# Mutations in a minibinder against a bacterial DinB family protein

Target, a DinB family protein: MDKLSHKVANGFIHAYGDFARRVHALSENLSEDQFWSKPYPYGNSFGHLALHIIGNLNYYIGAQIANTGYERDREREFTEETRPSKEEVLRRLDEAVALVLATIETQTAETWSNQYEAAGAGDIVKDRFSIILRCAAHFHHHAGQMIYLEKELSK

Starting minibinder, 71 residues: SEGWSPEFQEARSLYLDAMGEELAKIEDPEVLEFKKLLAAQGLILFAREFGEEISEEEARELVDQAVEEAQ

Computed backbone of the complex, before any changes:
């Protein structure tokens, strides 16, 4: 048993779980209209950012590691016009996060180093560790955007 | 800072204020350092949404400063 591998897995599990809980907490202060509002000309709505996080996790981890068969429409994550309910979007987020946590829990010291390639991952992403780290950083950065969006919208 | 768009400068400021405030709440030093690392990597990704580049060193410094300012 590899103590470092367990520590790495636990760190990611805590981070992904914490980010999901933060998104839920922030969303509690937003109406359905606010959830889809774009208060900045250069940014996205809270809802579109959530769809983007969902698509990112389902693609890079779900399809590419867990073999879920998810087919990503990245452009639709930013252009969605049907306005799924806040509850439905959060349910999809919870499903994506649960998949990520389950996938992390199956990693061993050896499989963390498994070669990884996926369209859009970039040259720096070489293995399962690096893509799981990048997806965590990606989730965190969009959660940070959600924080300042919630502050603006709740004024 | 060197040639960064006004839009990214504003967005970066909003982001760093929000993240610094959140990170400053973390009491466990190991958790704090891990999340500061994630925030720095996230800032690099965020800059690229605006067509901008931030070095890892600069991103780390900006995150450190944001946490200190929130304390």
């Amino acid at each position: 048993m590899d103590k470092l591998s367990h520590k790495v897995a636990n760190g990611f599990i805590h981070a992904y779980g914490d980010f999901a809980r933060r998104v839920h907490a922030l969303s509690e202060n937003l109406s359905e209209d606010q959830f889809w509002s774009k208060p900045y000309p250069y940014g996205n709505s809270f809802g579109h950012l959530a769809l983007h996080i969902i698509g990112n996790l389902n693609y890079y981890i779900g399809a590419q590691i867990a073999n879920t068969g998810y087919e990503r429409d990245r452009e639709r994550e930013f252009t969605e016009e049907t306005r799924p309910s806040k509850e439905e979007v959060l349910r999809r987020l919870d499903e994506a996060v649960a998949l990520v946590l389950a996938t992390i829990e199956t990693q061993t010291a050896e499989t963390w180093s498994n070669q990884y390639e996926a369209a859009g991952a970039g040259d720096i992403v070489k293995d399962r560790f690096s893509i799981i780290l990048r997806c965590a950083a990606h989730f965190h950065h969009h959660a940070g955007q959600m924080i300042y969006l919630e502050k603006e919208l709740s004024k | 800072s060197e040639g960064w768009s006004p839009e990214f400068q504003e967005a970066r400021s909003l982001y760093l204020d929000a993240m610094g405030e959140e990170l400053a709440k973390i009491e466990d030093p190991e958790v704090l350092e891990f999340k500061k690392l994630l925030a720095a990597q996230g800032l690099i990704l965020f800059a690229r949404e605006f067509g901008e580049e931030i070095s890892e060193e600069e991103a780390r410094e900006l995150v450190d400063q944001a946490v200190e300012e929130a304390q």

The site is mostly helical. Target residues Ala137, His140, His141, Gly144, Ile147 and Tyr148 run through its middle, flanked by a loop bearing Tyr40 and Tyr42 and a helix bearing Asp18, Phe19 and Arg22. The binder meets this surface with its helices 1 and 2.

All structures and outcomes here are model predictions, and experiments might show something different. Each mutant is made from and compared with the reference, the best design so far, beginning with the starting sequence.

## p.Glu49His

With p.Glu49His, computed binding goes down sharply. In the reference, Glu49 of binder helix 2 hydrogen-bonds to target His141. The imidazole may be a poor substitute for the carboxylate, but the mutant cannot be placed reliably, so the cause is uncertain.

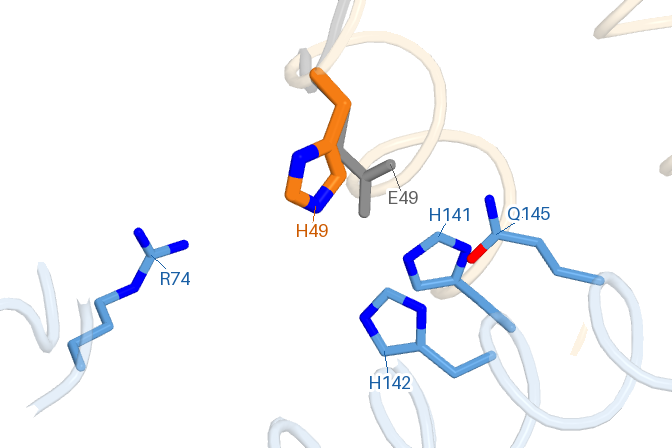
p.Glu49His overlaid on the reference pose, with the old side chain gray, the new one orange, and target Arg74, His141 and Gln145 blue. Only one of the repeated predictions is pictured each time, with dashes for its possible hydrogen bonds; the text follows the consensus of the predictions, so the two can differ.

## p.Ala18Phe

The p.Ala18Phe mutant is far inferior by the score. Ala18 of binder helix 1 rests against target Ile147. No dependable binding mode emerges, possibly because a phenyl ring does not fit where a methyl group sits.

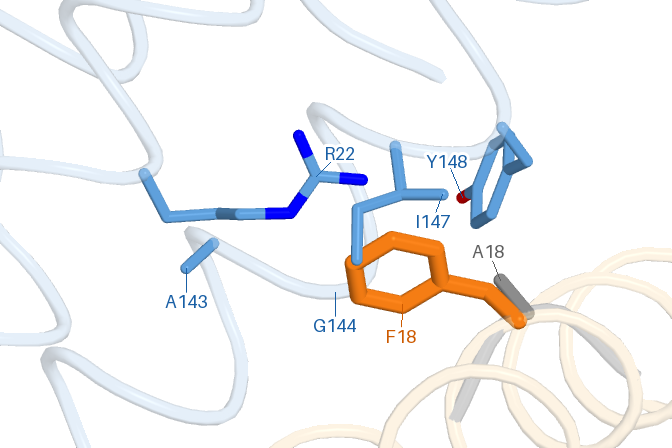
p.Ala18Phe overlaid on the reference pose, near target Gly144, Ile147 and Tyr148.

## p.Tyr15Phe

The modelled interaction gets much weaker with p.Tyr15Phe. Tyr15 of binder helix 1 lies against target His141, Gly144 and Tyr148. Removing only its hydroxyl leaves the pose uncertain, which suggests that a polar group matters here, although the packing contacts alone do not explain why.

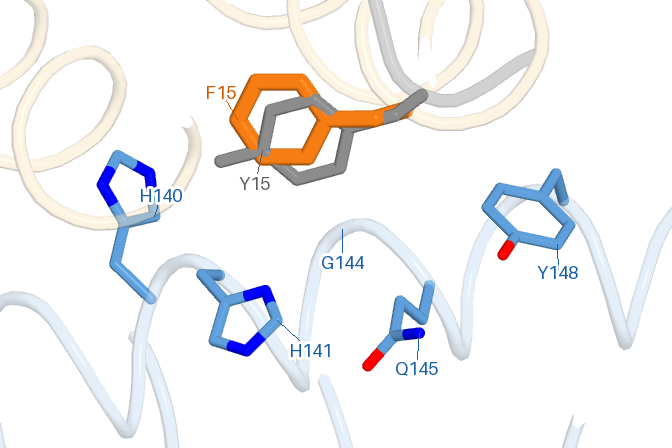
p.Tyr15Phe overlaid on the reference pose, near target His141, Gly144 and Tyr148.

## p.Gly42Thr

By the model, p.Gly42Thr makes the design less likely to bind. Gly42 of binder helix 2 just grazes target Ala137 and His141. A branched side chain may crowd this close approach, though the mutant's placement is unresolved.

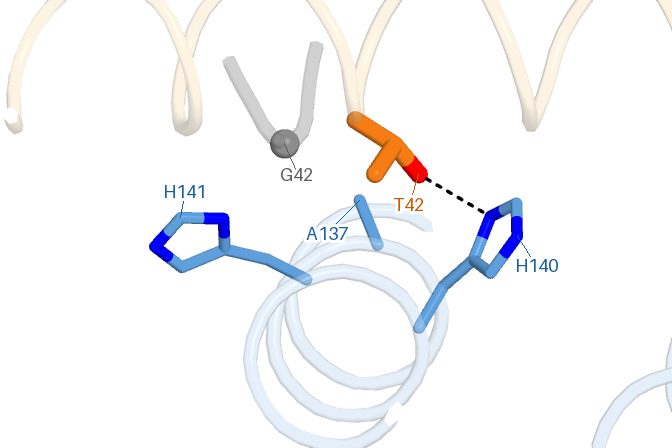
p.Gly42Thr with target Ala137, His140 and His141.

## p.Glu49Asn

Computed binding falls steeply with p.Glu49Asn, and no trustworthy pose results. Asparagine, like histidine, lacks the negative charge of the glutamate that bonds to target His141. Both results suggest that this reference depends on glutamate's charge or reach.

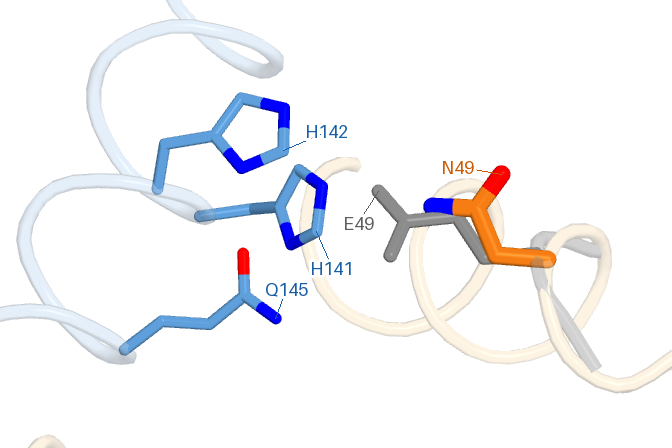
p.Glu49Asn overlaid on the reference pose, near target His141, His142 and Gln145.

## p.Leu38His

The p.Leu38His mutation greatly weakens the modelled interaction. Leu38 of binder helix 2 nestles among target Phe19, Ala136, Ala137 and His140. The new contacts are uncertain, but a polar ring probably suits this largely nonpolar patch poorly.

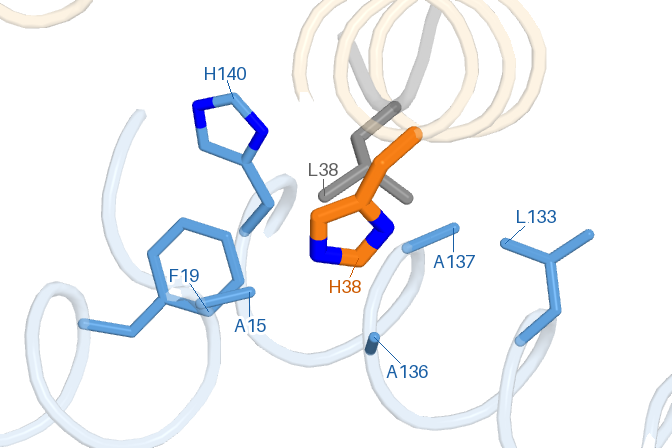
p.Leu38His with target Phe19, Ala136, Ala137 and His140.

## p.Tyr15Val, p.Glu22Gln and p.Gly42Leu

The mutant combining p.Tyr15Val, p.Glu22Gln and p.Gly42Leu is much less likely to bind, by the model. It removes the ring lying on target His141, neutralizes the helix 1 glutamate paired with target Arg22, and adds bulk near target Ala137. The complex is poorly defined, and the three effects cannot be separated.

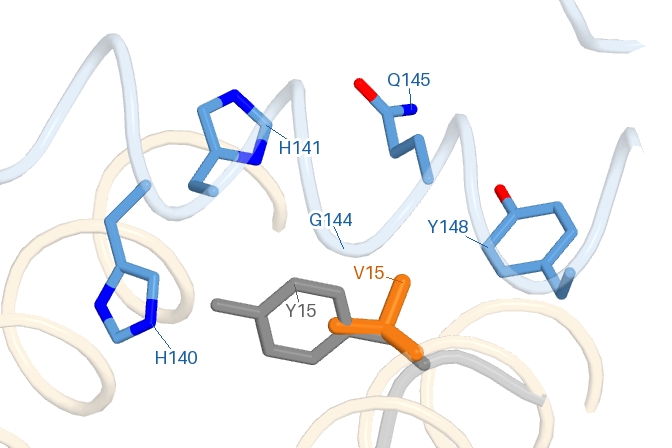
p.Tyr15Val overlaid on the reference pose, near target His141, Gly144 and Tyr148.

## p.Leu38Ser

By the score, p.Leu38Ser is far inferior, and the starting design remains the reference. The model finds no convincing placement. Since both small serine and larger histidine fare badly, the patch around target Phe19 probably needs leucine's nonpolar bulk.

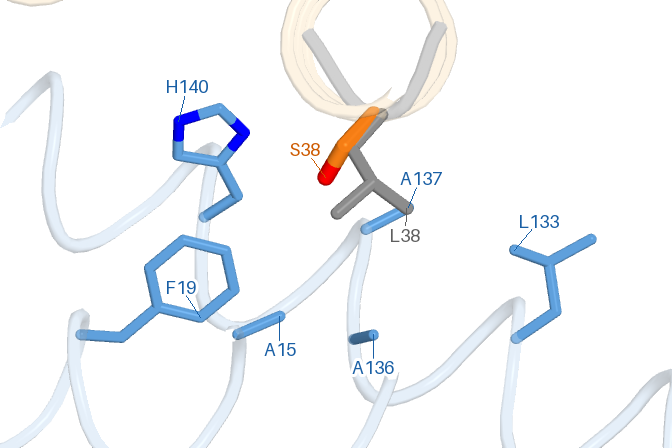
p.Leu38Ser overlaid on the reference pose, near target Phe19, Ala137 and His140.

## p.Val31Ser

Computed binding goes up with p.Val31Ser, and this mutant becomes the reference. Val31 of binder helix 2 has no consistent target contact, whereas serine brushes target His14. Binder Lys35 also gains packing against target His140. A small polar residue may suit this rim, though such modest changes explain little.

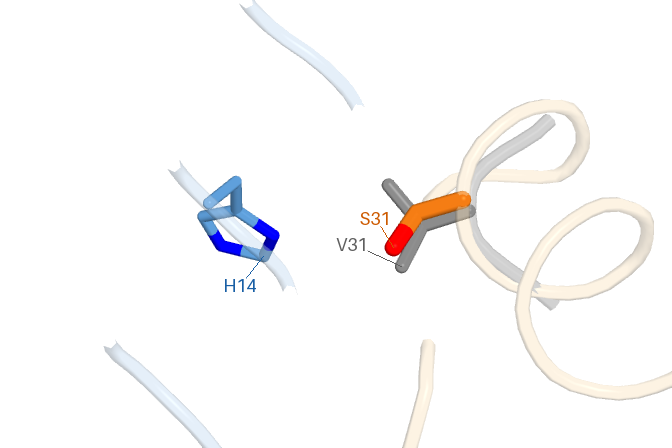
p.Val31Ser with target His14.

## p.Leu14Asn

The modelled interaction gets weaker with p.Leu14Asn. Leu14 of binder helix 1 contacts target Tyr40 and Tyr148; asparagine keeps the latter but trades Tyr40 for a hydrogen bond to target Tyr42. Binder Tyr15 also loses contact with target Tyr148, and binder Glu49 loses a hydrogen bond to target Gln145. The new bond apparently does not repay these losses.

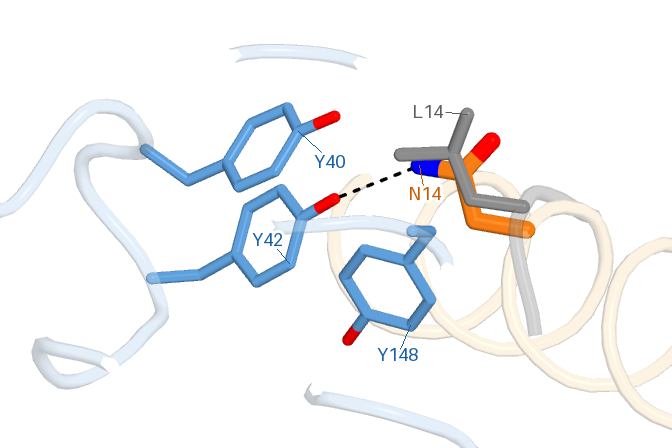
p.Leu14Asn with target Tyr40, Tyr42 and Tyr148.

## p.Lys35Tyr

The p.Lys35Tyr mutant is superior by the score and becomes the reference, retaining Ser31. Lys35 of binder helix 2 forms a salt bridge with target Asp18 and lies against target Ala15, Phe19 and His140. Tyrosine keeps the Ala15 contact and hydrogen-bonds to Asp18, while binder Phe34 loses contact with target Gly11. A rigid ring may present a donor to the carboxylate at less cost than flexible lysine, but the contacts alone do not account for the gain.

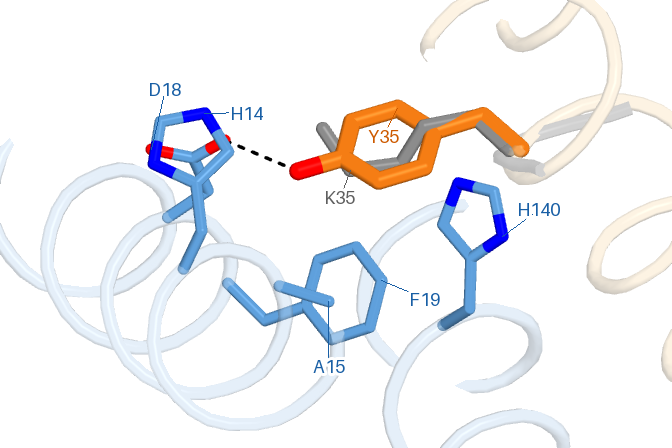
p.Lys35Tyr with target Ala15, Asp18, Phe19 and His140.

## p.Met19Ser, p.Tyr35Leu and p.Phe50Glu

Together, p.Met19Ser, p.Tyr35Leu and p.Phe50Glu send computed binding far down. In the reference, binder Met19 covers target His140 and Gly144, binder Tyr35 bonds to target Asp18, and binder Phe50 leans on target Tyr42. The mutant, whose pose is unsettled, gives up two hydrophobic side chains and a hydroxyl, and any of these losses could contribute.

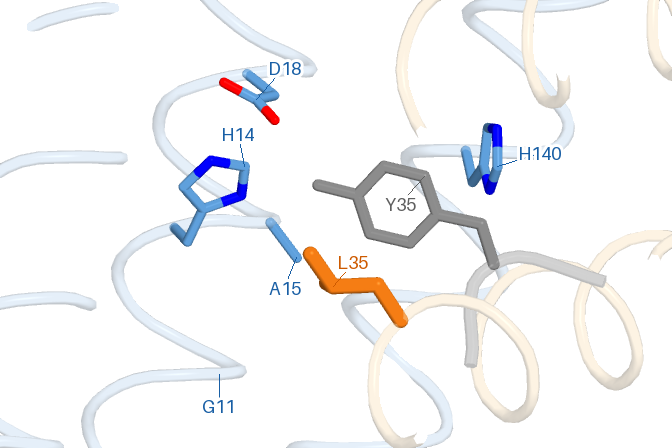
p.Tyr35Leu with target Ala15, Asp18 and His140.

## p.Glu7Leu, p.Glu21Pro and p.Ala39Lys

With p.Glu7Leu, p.Glu21Pro and p.Ala39Lys, the design is far less likely to bind, by the model. Leucine replaces a glutamate resting on target Tyr42. Proline removes the salt bridge to target Lys151 and may distort binder helix 1, while lysine adds bulk and charge beside target His140. Without a reliable structure or single mutants, the cause stays open.

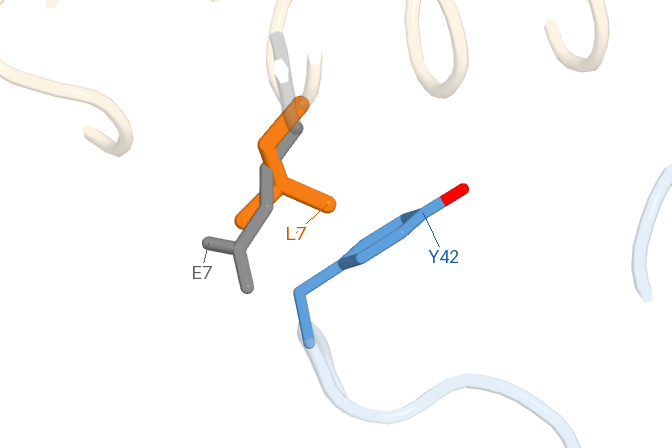
p.Glu7Leu overlaid on the reference pose, near target Tyr42.

## p.Leu23Glu

The modelled interaction becomes much weaker with p.Leu23Glu. Leu23 of binder helix 1 only skims target His140, whereas glutamate hydrogen-bonds to it, and binder Tyr35 gains contact with target Phe19. These gains do not explain the result. Partial burial of a charge, or poorer packing within the binder, might.

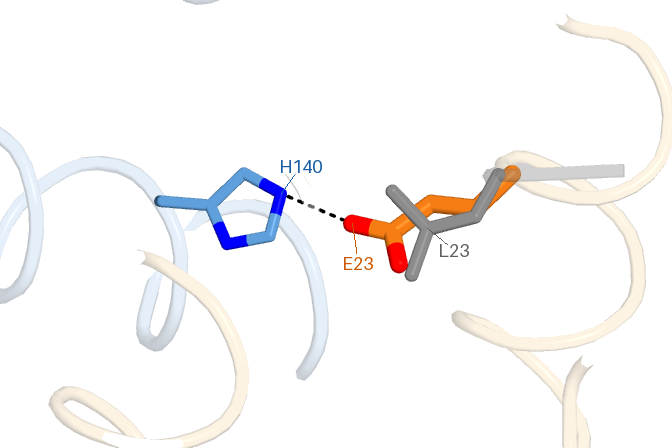
p.Leu23Glu with target His140.

## p.Ala11Phe, p.Tyr15Gln and p.Leu45Tyr

Computed binding rises with p.Ala11Phe, p.Tyr15Gln and p.Leu45Tyr, and all three enter the reference. In binder helix 1, Ala11 touches only target Tyr42, while phenylalanine spreads across Tyr40, Tyr42 and Gly43 of the target loop. Binder Gln15 still lies against target His141 and Gly144, and adds hydrogen bonds to the His141 side chain and the backbone of His141 and Gln145. In helix 2, binder Tyr45 packs against target Arg134, replacing leucine's contacts with target Ala137, His138 and His141.

Elsewhere, the backbone of binder Gly42 bonds to target His141, and binder Tyr35 reaches target Phe19. Binder Glu10 and Phe46 lose contact with target Tyr42 and Gln145, respectively. Binder Glu49 no longer bonds to His141, so that bond appears dispensable in this setting. Broader aromatic packing and the new polar network plausibly help, but no single mutation can be credited.

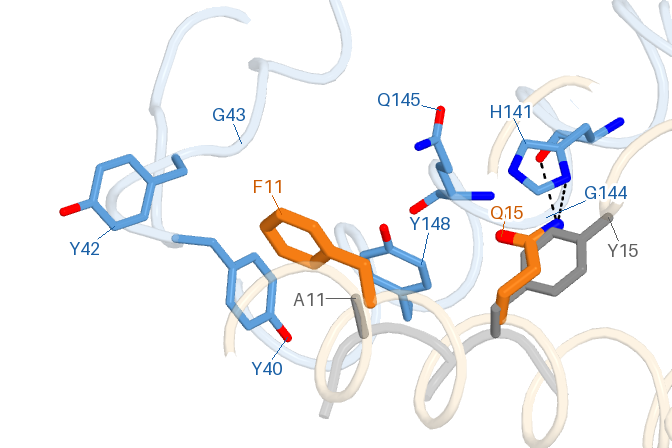
p.Tyr15Gln and p.Ala11Phe with target Tyr40, Tyr42, Gly43, His141, Gly144 and Gln145.

## p.Phe46Leu

The p.Phe46Leu mutant is greatly inferior by the score. Both side chains, on binder helix 2, touch target His141. However, binder Gln15 loses its packing and side-chain bond with His141, along with its bond to the backbone of target Gln145. The phenyl ring may hold this polar network in position.

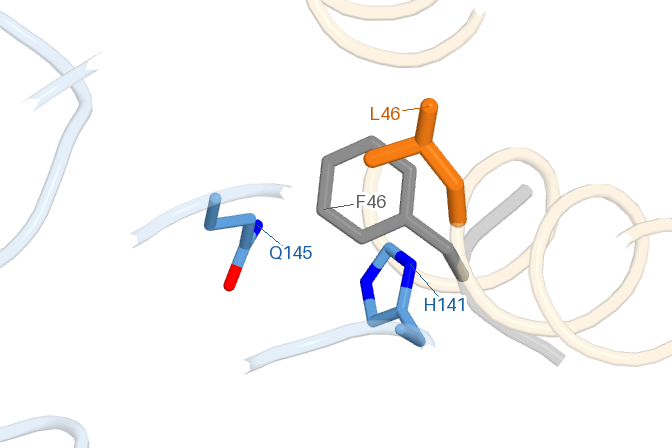
p.Phe46Leu with target His141 and Gln145.

## p.Tyr35Asn

By the model, the p.Tyr35Asn mutant is less likely to bind. Tyrosine covers target Ala15 and Phe19 and bonds to target Asp18, whereas asparagine makes only glancing contact with target Phe19 and His140. Although it can donate hydrogen bonds, it seems too short to reach the carboxylate.

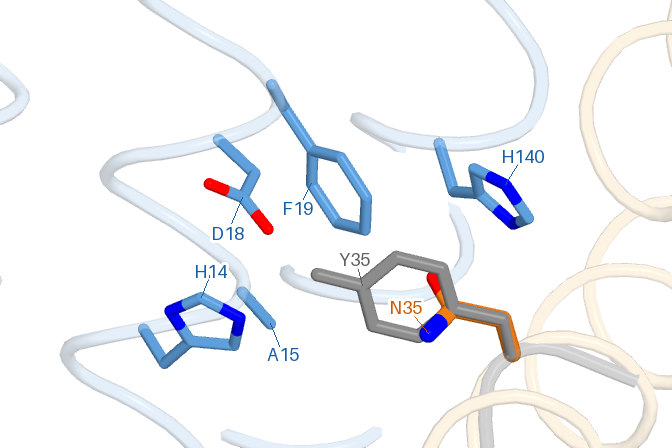
p.Tyr35Asn with target Ala15, Asp18, Phe19 and His140.

## p.Leu14Asn, p.Tyr45Val and p.Phe46Leu

Combining p.Leu14Asn, p.Tyr45Val and p.Phe46Leu makes the modelled interaction far weaker. No clear binding mode remains. The mutations at binder positions 14 and 46 are each unfavorable alone, so the result says little about removing the tyrosine that rests on target Arg134.

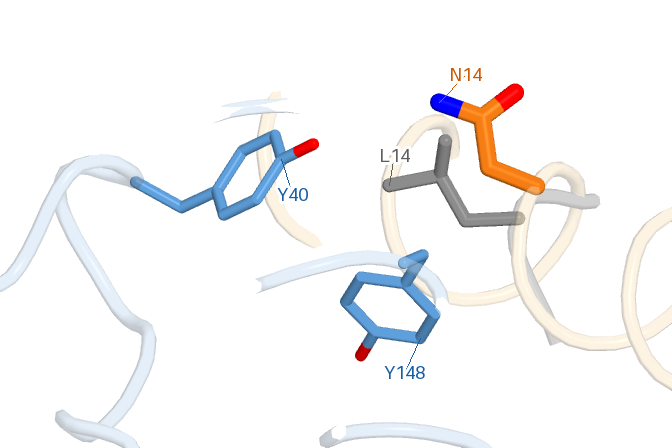
p.Leu14Asn overlaid on the reference pose, near target Tyr40 and Tyr148.

## p.Phe46Glu

Computed binding drops heavily with p.Phe46Glu. Glutamate touches and hydrogen-bonds to target His141, and binder Glu49 gains a salt bridge to target Arg74. Yet binder Gln15 loses its packing on His141 and its bond to that residue's backbone, and binder Leu14 parts from target Tyr40. As with leucine, removing the ring appears to unsettle neighboring contacts.

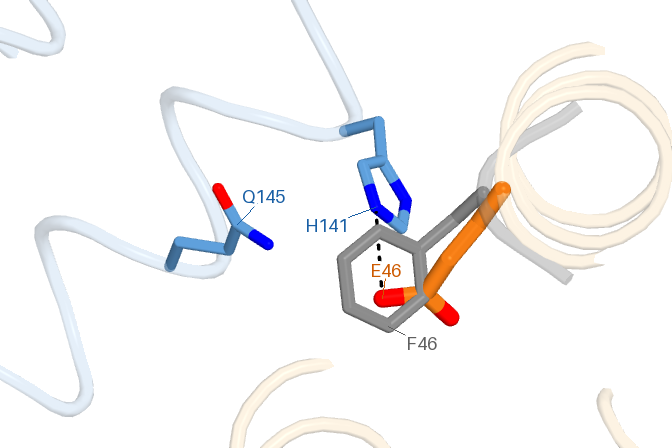
p.Phe46Glu with target His141 and Gln145.

## The resulting design

The best design carries p.Ala11Phe, p.Tyr15Gln, p.Val31Ser, p.Lys35Tyr and p.Leu45Tyr. It is far superior to the start by the score, and its interface is predicted with confidence.

Final sequence: SEGWSPEFQEFRSLQLDAMGEELAKIEDPESLEFYKLLAAQGLIYFAREFGEEISEEEARELVDQAVEEAQ

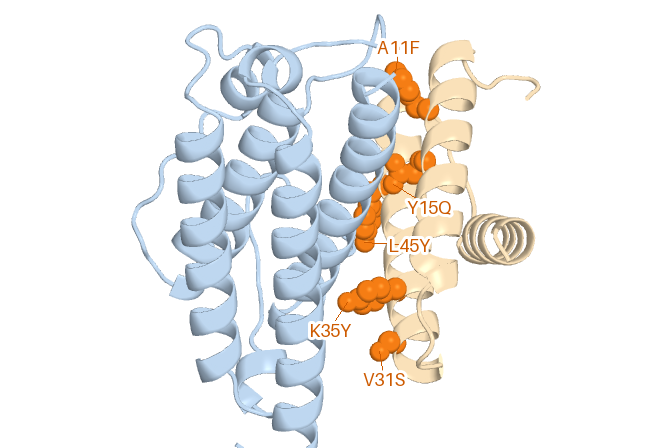
The whole final complex, with the target pale blue, the binder pale orange, and side chains that differ from the start as orange spheres.

## What the predictions favor

Around target His141, the predictions favor hydrogen bonding supported by an aromatic neighbor: binder Gln15 beside Phe46, with glycine at position 42 allowing a close approach. Nonpolar packing comes from binder Leu38 near target Phe19, binder Leu14 on target Tyr40 and Tyr148, and a small binder Ala18 against target Ile147.

Toward the edges, they favor a long hydrogen-bond donor, with tyrosine the best tried, at binder position 35 facing target Asp18, and serine over valine at position 31. Aromatic residues at binder positions 11 and 45 are supported only as a set with Gln15. Binder Glu21 and Glu22 keep their salt bridges to target Lys151 and Arg22, though neither is tested alone.

The predictions argue against added bulk at binder positions 18 and 42, polar replacements for Leu14, Leu23 or Leu38, and loss of the Phe46 ring. In the starting context, they also disfavor phenylalanine at position 15 and histidine or asparagine at position 49. Giving up a leucine or phenylalanine for one new hydrogen bond is a poor trade in the model at positions 14, 23 and 46 alike.